# Mutating a nanobody against methylated-DNA--protein-cysteine methyltransferase

The surface this nanobody covers is an extended loop lying beside a helix, where exposed backbone and charged side chains surround a patch of aliphatic and aromatic residues. It belongs to methylated-DNA--protein-cysteine methyltransferase from the Cyanobacteriota/Melainabacteria group. All structures and binding outcomes here are computer predictions, not measurements.

Target sequence: MFRYSIFNTLLGHMGVVASTKGLHMIILPRKSEREIKEFLEEHYALELHRDEKRLAGIARKIKGYLNGKMVTFREDLDVGGATPFEMRVWDTVYGIPYGEVRSYAWVAEQVGNPKEVRAVGQALKRNRLPIIIPCHRVINKSGDLGGFAGGVDLKRKLLKIEGRVW

Starting nanobody: EVQLQASGGGLVQAGGSLRLSCAASGSIFNSRDVAWYRQSPGKERELVAKSEDNEIEYADSVKGRFTISNDAAKNTVDLQMNSLKPEDTAVYYCNAEFRSIIGGTTKRQNVWGQGTQVTVSS

The two are predicted to dock like this:
């Protein structure tokens, strides 16, 4: 059983989904609530129930974060179905502090596979919980932003919120 | 596996200063909660200083004399101790609480450093 909430932010409409184990997905900003609903119906079939009250806390935290508040996300996360490598990458990135960045190479080194920089990038693309698992804080060693599931413009905005200029 | 390494303990005269440092392996000095505790012989362990969500709390007995800080560049949590008194003599412990991703979900982790002896002589 999955529960969801759709809420408006200064960057657009966002969605969050939770399982019984914790937060399962964050849908990055879209232009309308309808676009979020269509995404949810395609990815969660008939097991999805809207529950604004249950998810109000995380929605408020995300809104606060986007308004520049330094937020610590203490919610339980459900990353079930992940490979061991994906979990090690996401765990490493989960620990990158607010306002700091690390390189893809640094992440590869931390997970014990320093030659696997491309695989780190692929694992971060599969991150269902952007913002909370802060894949936007991982950039190229050169200083270039690299990719991001919500596009490079959104990645730049998230870093600017955290006090970085790109 | 996360490990904490404390350093900086020693013998110091009353009125002196000492800086304790707690280094972590890996990237755990991010948005986690960090604290310093101390324990004198025959007494219970007591909180000295705590940093939680960038909120800092000190025990009344050390306010104005001790300062907790994070050094992201060195990946350490430090405790600067000024105006030391004989009653500050204790074993000092650092502690970190954080969440990690293990087995498809998040789990709360609590890690302690080995204690470091601080002795303040008259």
């Amino acid at each position: 059983m999955f529960r969801y909430s759709i809420f408006n932010t200064l960057l657009g409409h966002m969605g969050v989904v939770a399982s019984t184990k914790g937060l399962h997905m964050i849908i990055l900003p879209r232009k309308s609530e309808r676009e979020i609903k269509e995404f949810l119906e395609e990815h969660y079939a008939l097991e999805l129930h809207r529950d604004e009250k249950r998810l109000a806390g995380i929605a408020r935290k995300i809104k606060g974060y986007l308004n520049g508040k330094m937020v610590t996300f203490r919610e339980d996360l459900d990353v079930g179905g992940a490979t061991p490598f994906e979990m090690r990458v996401w765990d490493t990135v989960y620990g990158i502090p607010y306002g700091e960045v690390r390189s893809y190479a640094w992440v590869a080194e931390q997970v014990g596979n320093p030659k696997e920089v491309r695989a780190v990038g692929q694992a971060l693309k599969r991150n269902r919980l952007p913002i909370i698992i802060p894949c936007h804080r991982v950039i190229n060693k050169s200083g270039d932003l690299g990719g991001f599931a919500g596009g490079v413009d959104l990645k730049r905005k998230l870093l600017k919120i955290e006090g970085r200029v790109w | 596996e996360v490990q904490l390494q404390a350093s900086g303990g020693g013998l110091v005269q009353a009125g002196g200063s000492l800086r304790l440092s707690c280094a972590a392996s890996g990237s755990i000095f991010n948005s986690r909660d960090v604290a310093w505790y101390r324990q004198s012989p025959g007494k219970e362990r007591e909180l000295v200083a705590k940093s939680e969500d960038n909120e800092i709390e000190y025990a009344d007995s050390v306010k104005g004399r001790f300062t907790i800080s994070n050094d992201a560049a060195k990946n350490t949590v430090d405790l600067q101790m000024n105006s030391l008194k004989p009653e500050d003599t204790a074993v000092y412990y650092c502690n970190a609480e954080f969440r990690s991703i293990i087995g498809g979900t998040t789990k709360r982790q609590n890690v302690w450093g080995q204690g470091t002896q601080v002795t303040v002589s008259s």

Numbering runs sequentially along each chain, not by an antibody scheme. Initially, the binder's CDR3 pairs its backbone with the target loop through Gly104 and Thr106, and sets Ile101 against target Trp90, Asp91, Tyr94 and Ile133. Binder Asp33 in CDR1 and Asp53 in CDR2 form salt bridges with target Arg74.

Mutant 1. Our calculations indicate that R99H with T106E strongly disfavors complex formation. In the starting CDR3, Arg99 lies against target Arg74 and Tyr94, while Thr106 hydrogen-bonds to the backbone of target Leu77 through both main chain and hydroxyl. The mutant cannot be placed reliably on the target. Glutamate may be a poor substitute for that hydroxyl donor, but either mutation could be responsible.

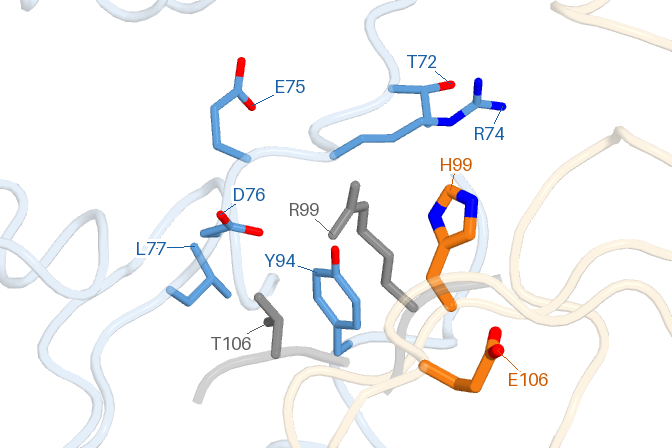
R99H and T106E near target Arg74, Leu77 and Tyr94, with old side chains gray, new ones orange and target residues blue. Throughout, dashed lines are the polar contacts of just the one model drawn; only those that persist from model to model count as bonds in the text.

Mutant 2. Against the best design so far, still the starting one, G104I is predicted to make a far poorer binder. Binder Gly104 forms main-chain hydrogen bonds with target Val79 and Gly80, and with isoleucine no dependable binding geometry emerges. This close approach probably needs glycine's small size or conformational freedom.

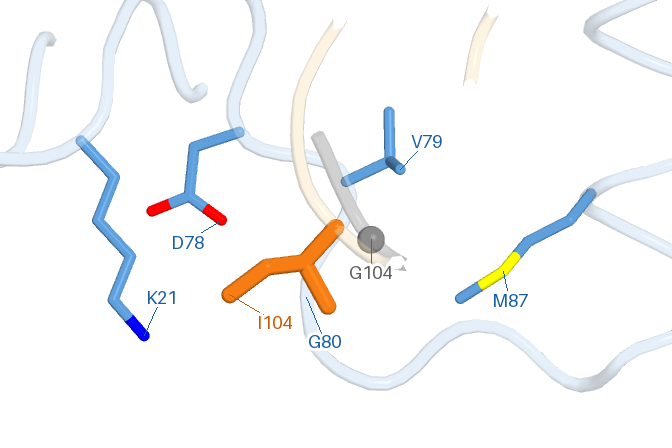
G104I beside target Asp78, Val79 and Gly80.

Mutant 3. Our model estimates that I102L boosts binding. Ile102 in CDR3 has no consistent partner, whereas leucine rests against Arg88 and Asp91 on the target helix, although binder Ile101 loses touch with target Ile133. Moving the branch one carbon outward probably fits this surface better. The mutation is carried forward.

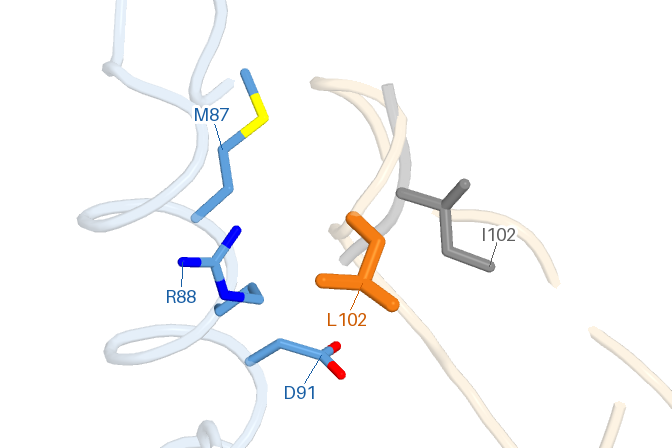
I102L with target Met87, Arg88 and Asp91.

Mutant 4. In the R99I mutant, predicted recognition of the target is about equal to that of the best design so far. Binder Arg99 now hydrogen-bonds to the backbone of target Phe73 but sits near the like charge of target Arg74. Isoleucine keeps only the contact with target Tyr94, so the lost bond and relieved repulsion may cancel. The mutant is not adopted.

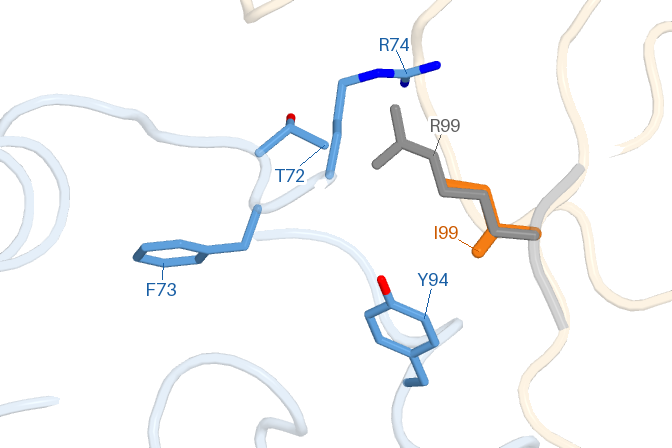
R99I among target Phe73, Arg74 and Tyr94.

Mutant 5. With E97Q and T105W, both in CDR3, the computed strength of binding shrinks. Binder Glu97 grazes target Arg74, and glutamine makes no lasting contact. Binder Thr105 touches target Lys21 and Asp78, while tryptophan retains only Lys21. The cost could come from the bulky ring, the lost negative charge, or both.

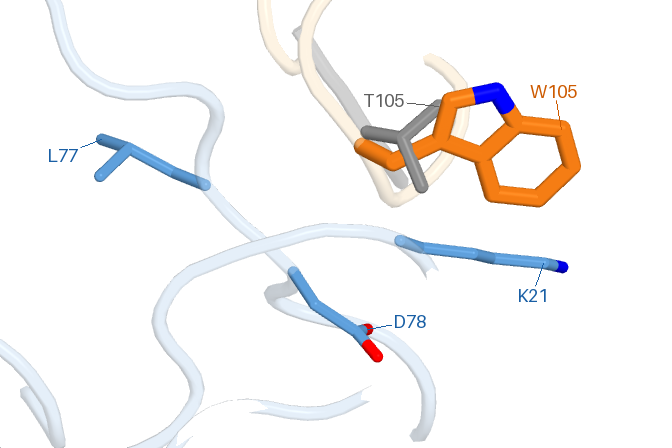
T105W near target Lys21, Leu77 and Asp78.

Mutant 6. According to the structural model, N54G with T105V leaves binding essentially unaffected. In CDR2, glycine gives up most of Asn54's contact with target Met70. Valine, shaped much like threonine, preserves the contacts with target Lys21 and Asp78. Neither mutation is kept.

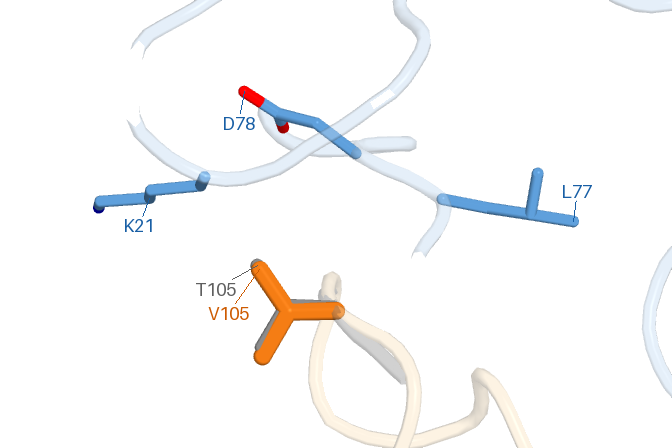
T105V alongside target Lys21, Leu77 and Asp78.

Mutant 7. Our calculations indicate that D53T with T105V is neutral toward complex formation. Binder Asp53 only brushes target Thr72 in the best design so far, whereas threonine hydrogen-bonds to it and also meets target Met70. Binder Val105 behaves as before. The added contacts bring no evident gain, and the pair is set aside.

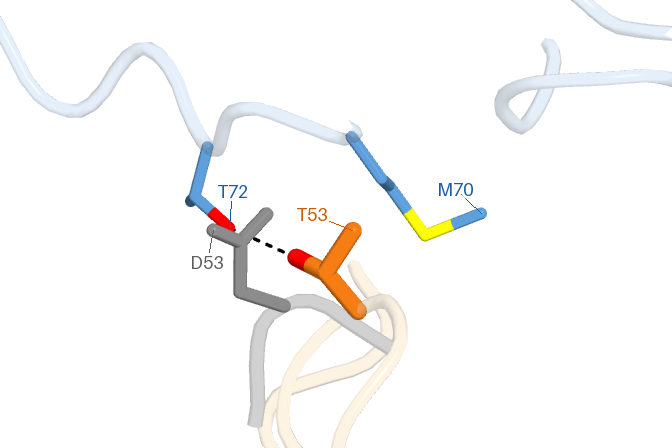
D53T near target Met70 and Thr72, with the old binder superimposed on the new pose.

Mutant 8. Against the best design so far, R32W with N54G is predicted to leave binding about unchanged. Arg32 in CDR1 touches target Pro97, while tryptophan lies against target Thr72 and Arg74. Binder residue 54 loses target Met70, and binder Arg99 escapes the charge of target Arg74 and bonds to the backbone of target Tyr94. Gains and losses may balance, and the mutant is not retained.

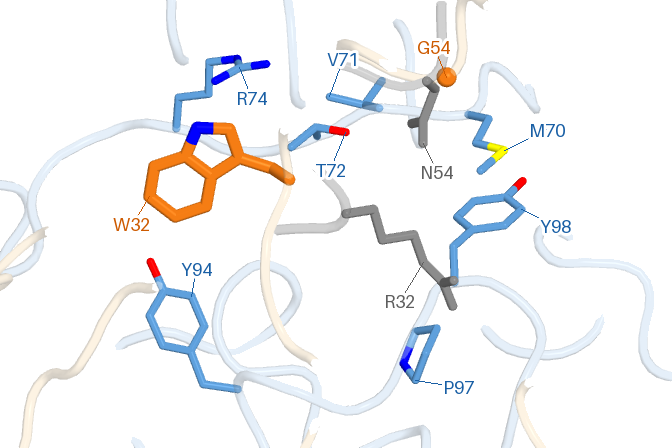
R32W and N54G with target Met70, Thr72, Arg74 and Pro97.

Mutant 9. Our model estimates that T105V alone does not appreciably change binding. Valine meets target Lys21 and Asp78 just as threonine does, suggesting that the hydroxyl is dispensable here. Threonine stays.

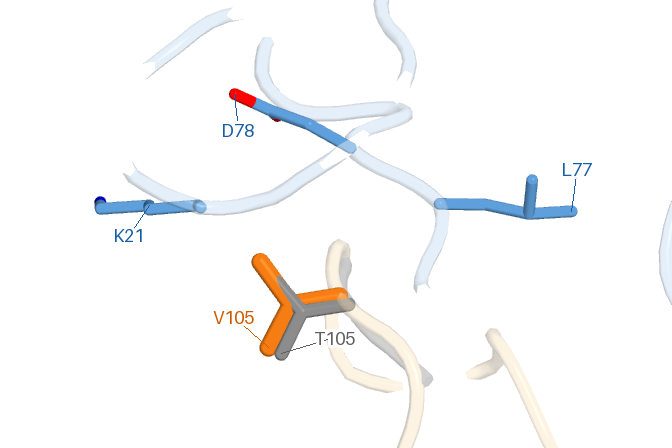
T105V with target Lys21, Leu77 and Asp78.

Mutant 10. With S31R and T106N, modelled recognition of the target is poorer than in the best design so far. Binder residue 31 has no stable contact in either form. Binder Asn106 keeps the bonds to target Leu77 and adds others to target Glu75 and Tyr94. However, the binder shifts, its Ile101 leaving target Leu77 and its Arg108 releasing target Arg74 and Asp76. These losses probably outweigh the new hydrogen bonds.

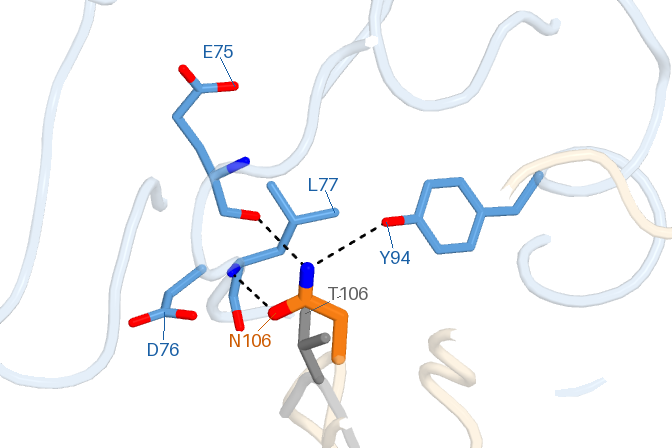
T106N among target Glu75, Asp76, Leu77 and Tyr94.

Mutant 11. With F29N and D53Q, the predicted strength of binding holds steady. Phe29 in CDR1 has no regular partner, and asparagine merely skims target Asp91 and Gly95. Binder Gln53, like the aspartate, makes only glancing contact around target Thr72. Both positions seem peripheral in this pose, and neither mutation is kept.

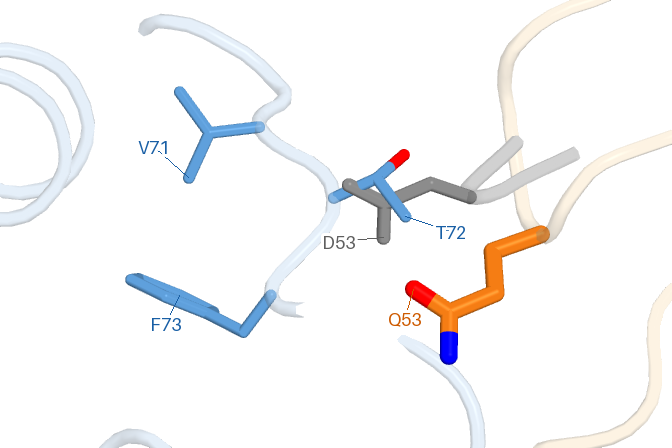
D53Q near target Val71, Thr72 and Phe73, with the old binder overlaid on the new pose.

Mutant 12. According to the structural model, N30D with I101V leaves binding much as it is. Binder residue 30 loses only a faint contact with target Gly95. Binder Val101 keeps isoleucine's packing against target Leu77, Val79, Trp90, Asp91 and Tyr94, and its backbone bond to Asp91. This largely hydrophobic patch apparently accepts a smaller branched side chain, though the pair is not carried forward.

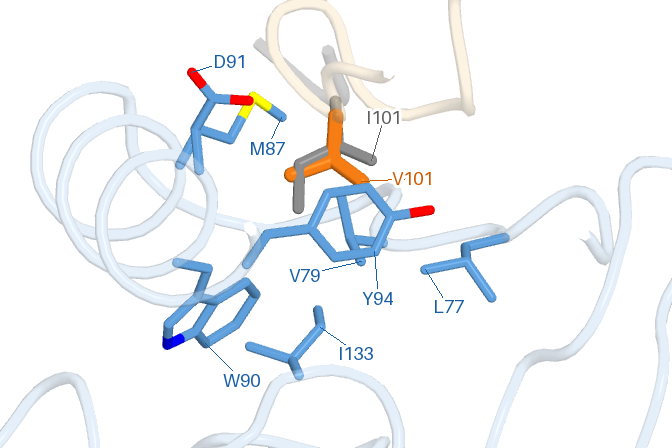
I101V amid target Leu77, Val79, Trp90, Asp91 and Tyr94.

Mutant 13. Our calculations indicate that R32W with R99I strongly favors complex formation. Binder Ile99 packs against target Arg74 and Tyr94 without arginine's repulsion. Binder residue 32 leaves target Pro97 and finds no steady partner, but neighboring Asn30 gains target Thr92, and Ser31 gains target Tyr94 and Gly95. R99I is neutral alone, as is R32W alongside N54G, so the benefit seems to need the pair. Removing both positive charges may let CDR1 settle, although direct contacts do not explain the tryptophan's role. Both mutations join I102L.

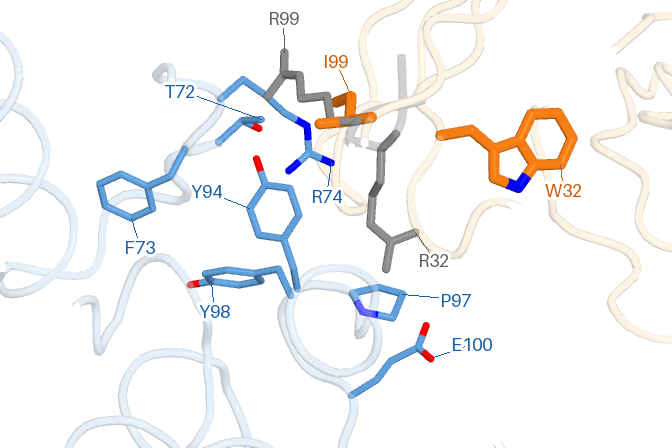
R99I and R32W with target Arg74, Tyr94 and Pro97.

Mutant 14. Against this new best design so far, R108M is predicted to make a much poorer binder. Arg108 in CDR3 hydrogen-bonds to the backbone of target Arg74 and forms a salt bridge with target Asp76. Methionine can replace neither interaction, which plausibly explains why the model finds no convincing complex.

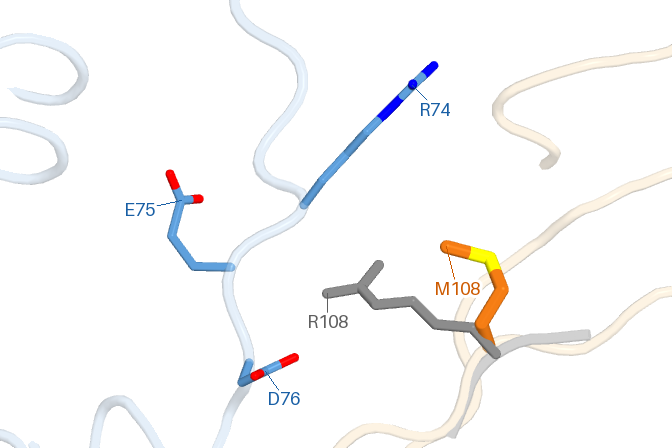
R108M beside target Arg74, Glu75 and Asp76.

Mutant 15. Our model estimates that N30S with S31W diminishes binding. Binder Asn30 hydrogen-bonds to target Asp91 and rests on Thr92, which serine hardly reaches. Binder Ser31 touches target Tyr94 and bonds to the Gly95 backbone, while tryptophan holds no contact. CDR2 also loses bonds to target Thr72 and Tyr98. Compact polar residues seem to suit this end of the helix, but the two mutations' effects cannot be separated.

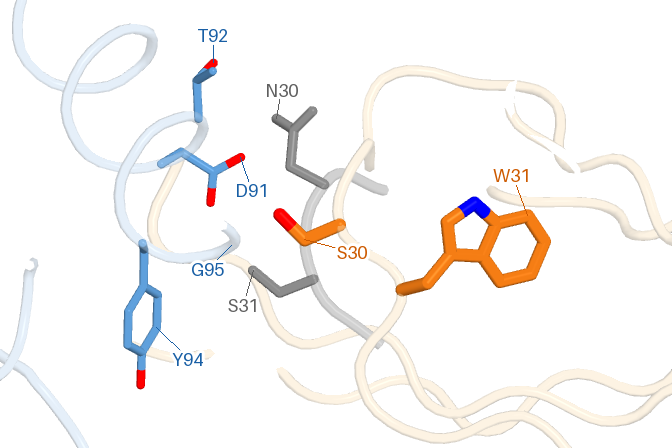
N30S and S31W along target Asp91, Thr92, Tyr94 and Gly95.

Mutant 16. In the D53V mutant, predicted recognition is far poorer than in the best design so far. Binder Asp53 now lies against target Thr72 and Tyr98, bonds to the Tyr98 backbone and pairs with target Arg137. Valine only grazes target Arg74 and Tyr98, and CDR1 loses helix contacts too. The earlier tolerance of threonine and glutamine probably reflects a pose in which the aspartate is scarcely engaged.

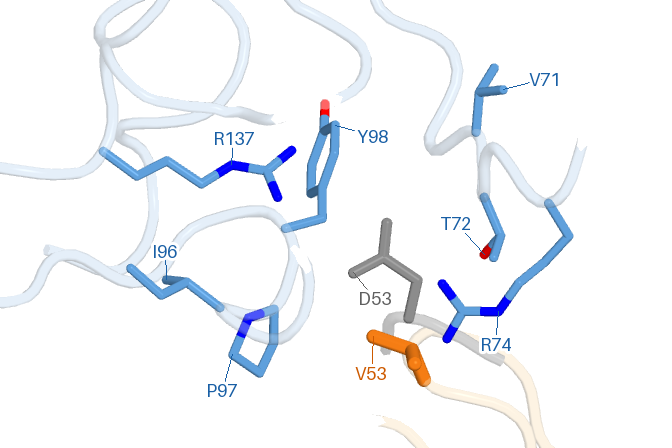
D53V among target Thr72, Arg74, Tyr98 and Arg137.

Mutant 17. With S31M and D53L, the computed strength of binding falls. Binder Met31 loses serine's contacts with target Tyr94 and Gly95, and binder Leu53 keeps target Thr72 but not Tyr98 or Arg137. New packing, including binder Trp32 against target Thr72 and Arg74, apparently fails to make up for the lost polar interactions.

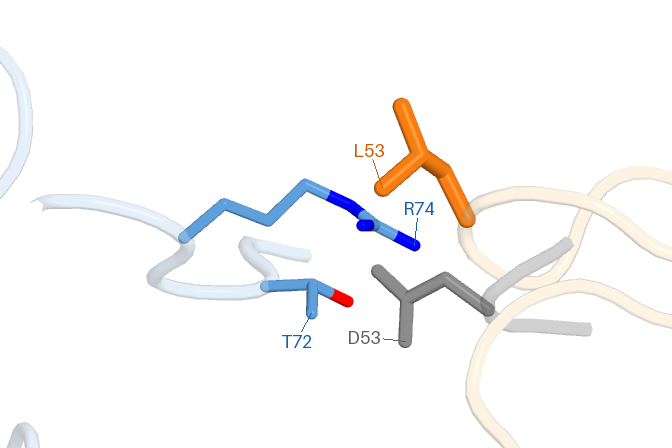
D53L near target Thr72 and Arg74, with the old binder superimposed on the new pose.

The best design overall is mutant 13, carrying R32W, R99I and I102L. It is predicted to bind far better than the start, with moderate confidence in its modelled interface.

Final nanobody: EVQLQASGGGLVQAGGSLRLSCAASGSIFNSWDVAWYRQSPGKERELVAKSEDNEIEYADSVKGRFTISNDAAKNTVDLQMNSLKPEDTAVYYCNAEFISILGGTTKRQNVWGQGTQVTVSS

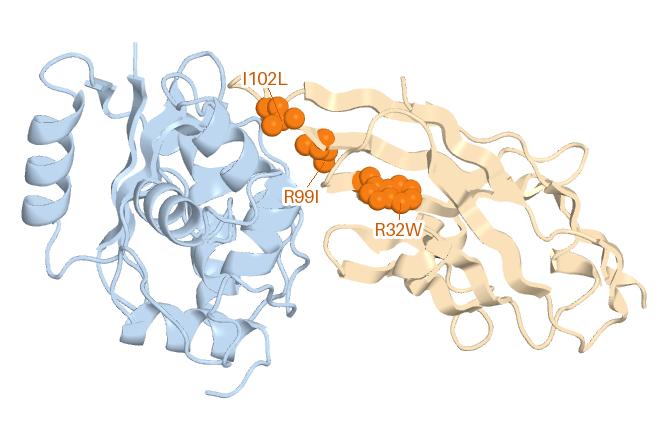
The whole final complex, with the target pale blue, the binder pale orange and side chains that differ from the start as orange spheres.

The predictions favor a binder whose CDR3 follows the target loop, with Gly104 and Thr106 pairing with its backbone and Arg108 meeting target Asp76. They favor aliphatic side chains nearby: isoleucine or valine at binder position 101, leucine at 102, and isoleucine at 99 when accompanied by tryptophan at 32. Position 105 accepts threonine or valine.

In the other binder loops the preference is largely polar, with Asn30 and Ser31 against the target helix, Asp33 facing target Arg74 and Asp53 facing target Arg137. The predictions argue against bulk at binder position 104 and against hydrophobic replacements for Arg108 or an engaged Asp53. On the weaker evidence of paired mutations, they also discourage large side chains at 31 and 105, and replacing Thr106.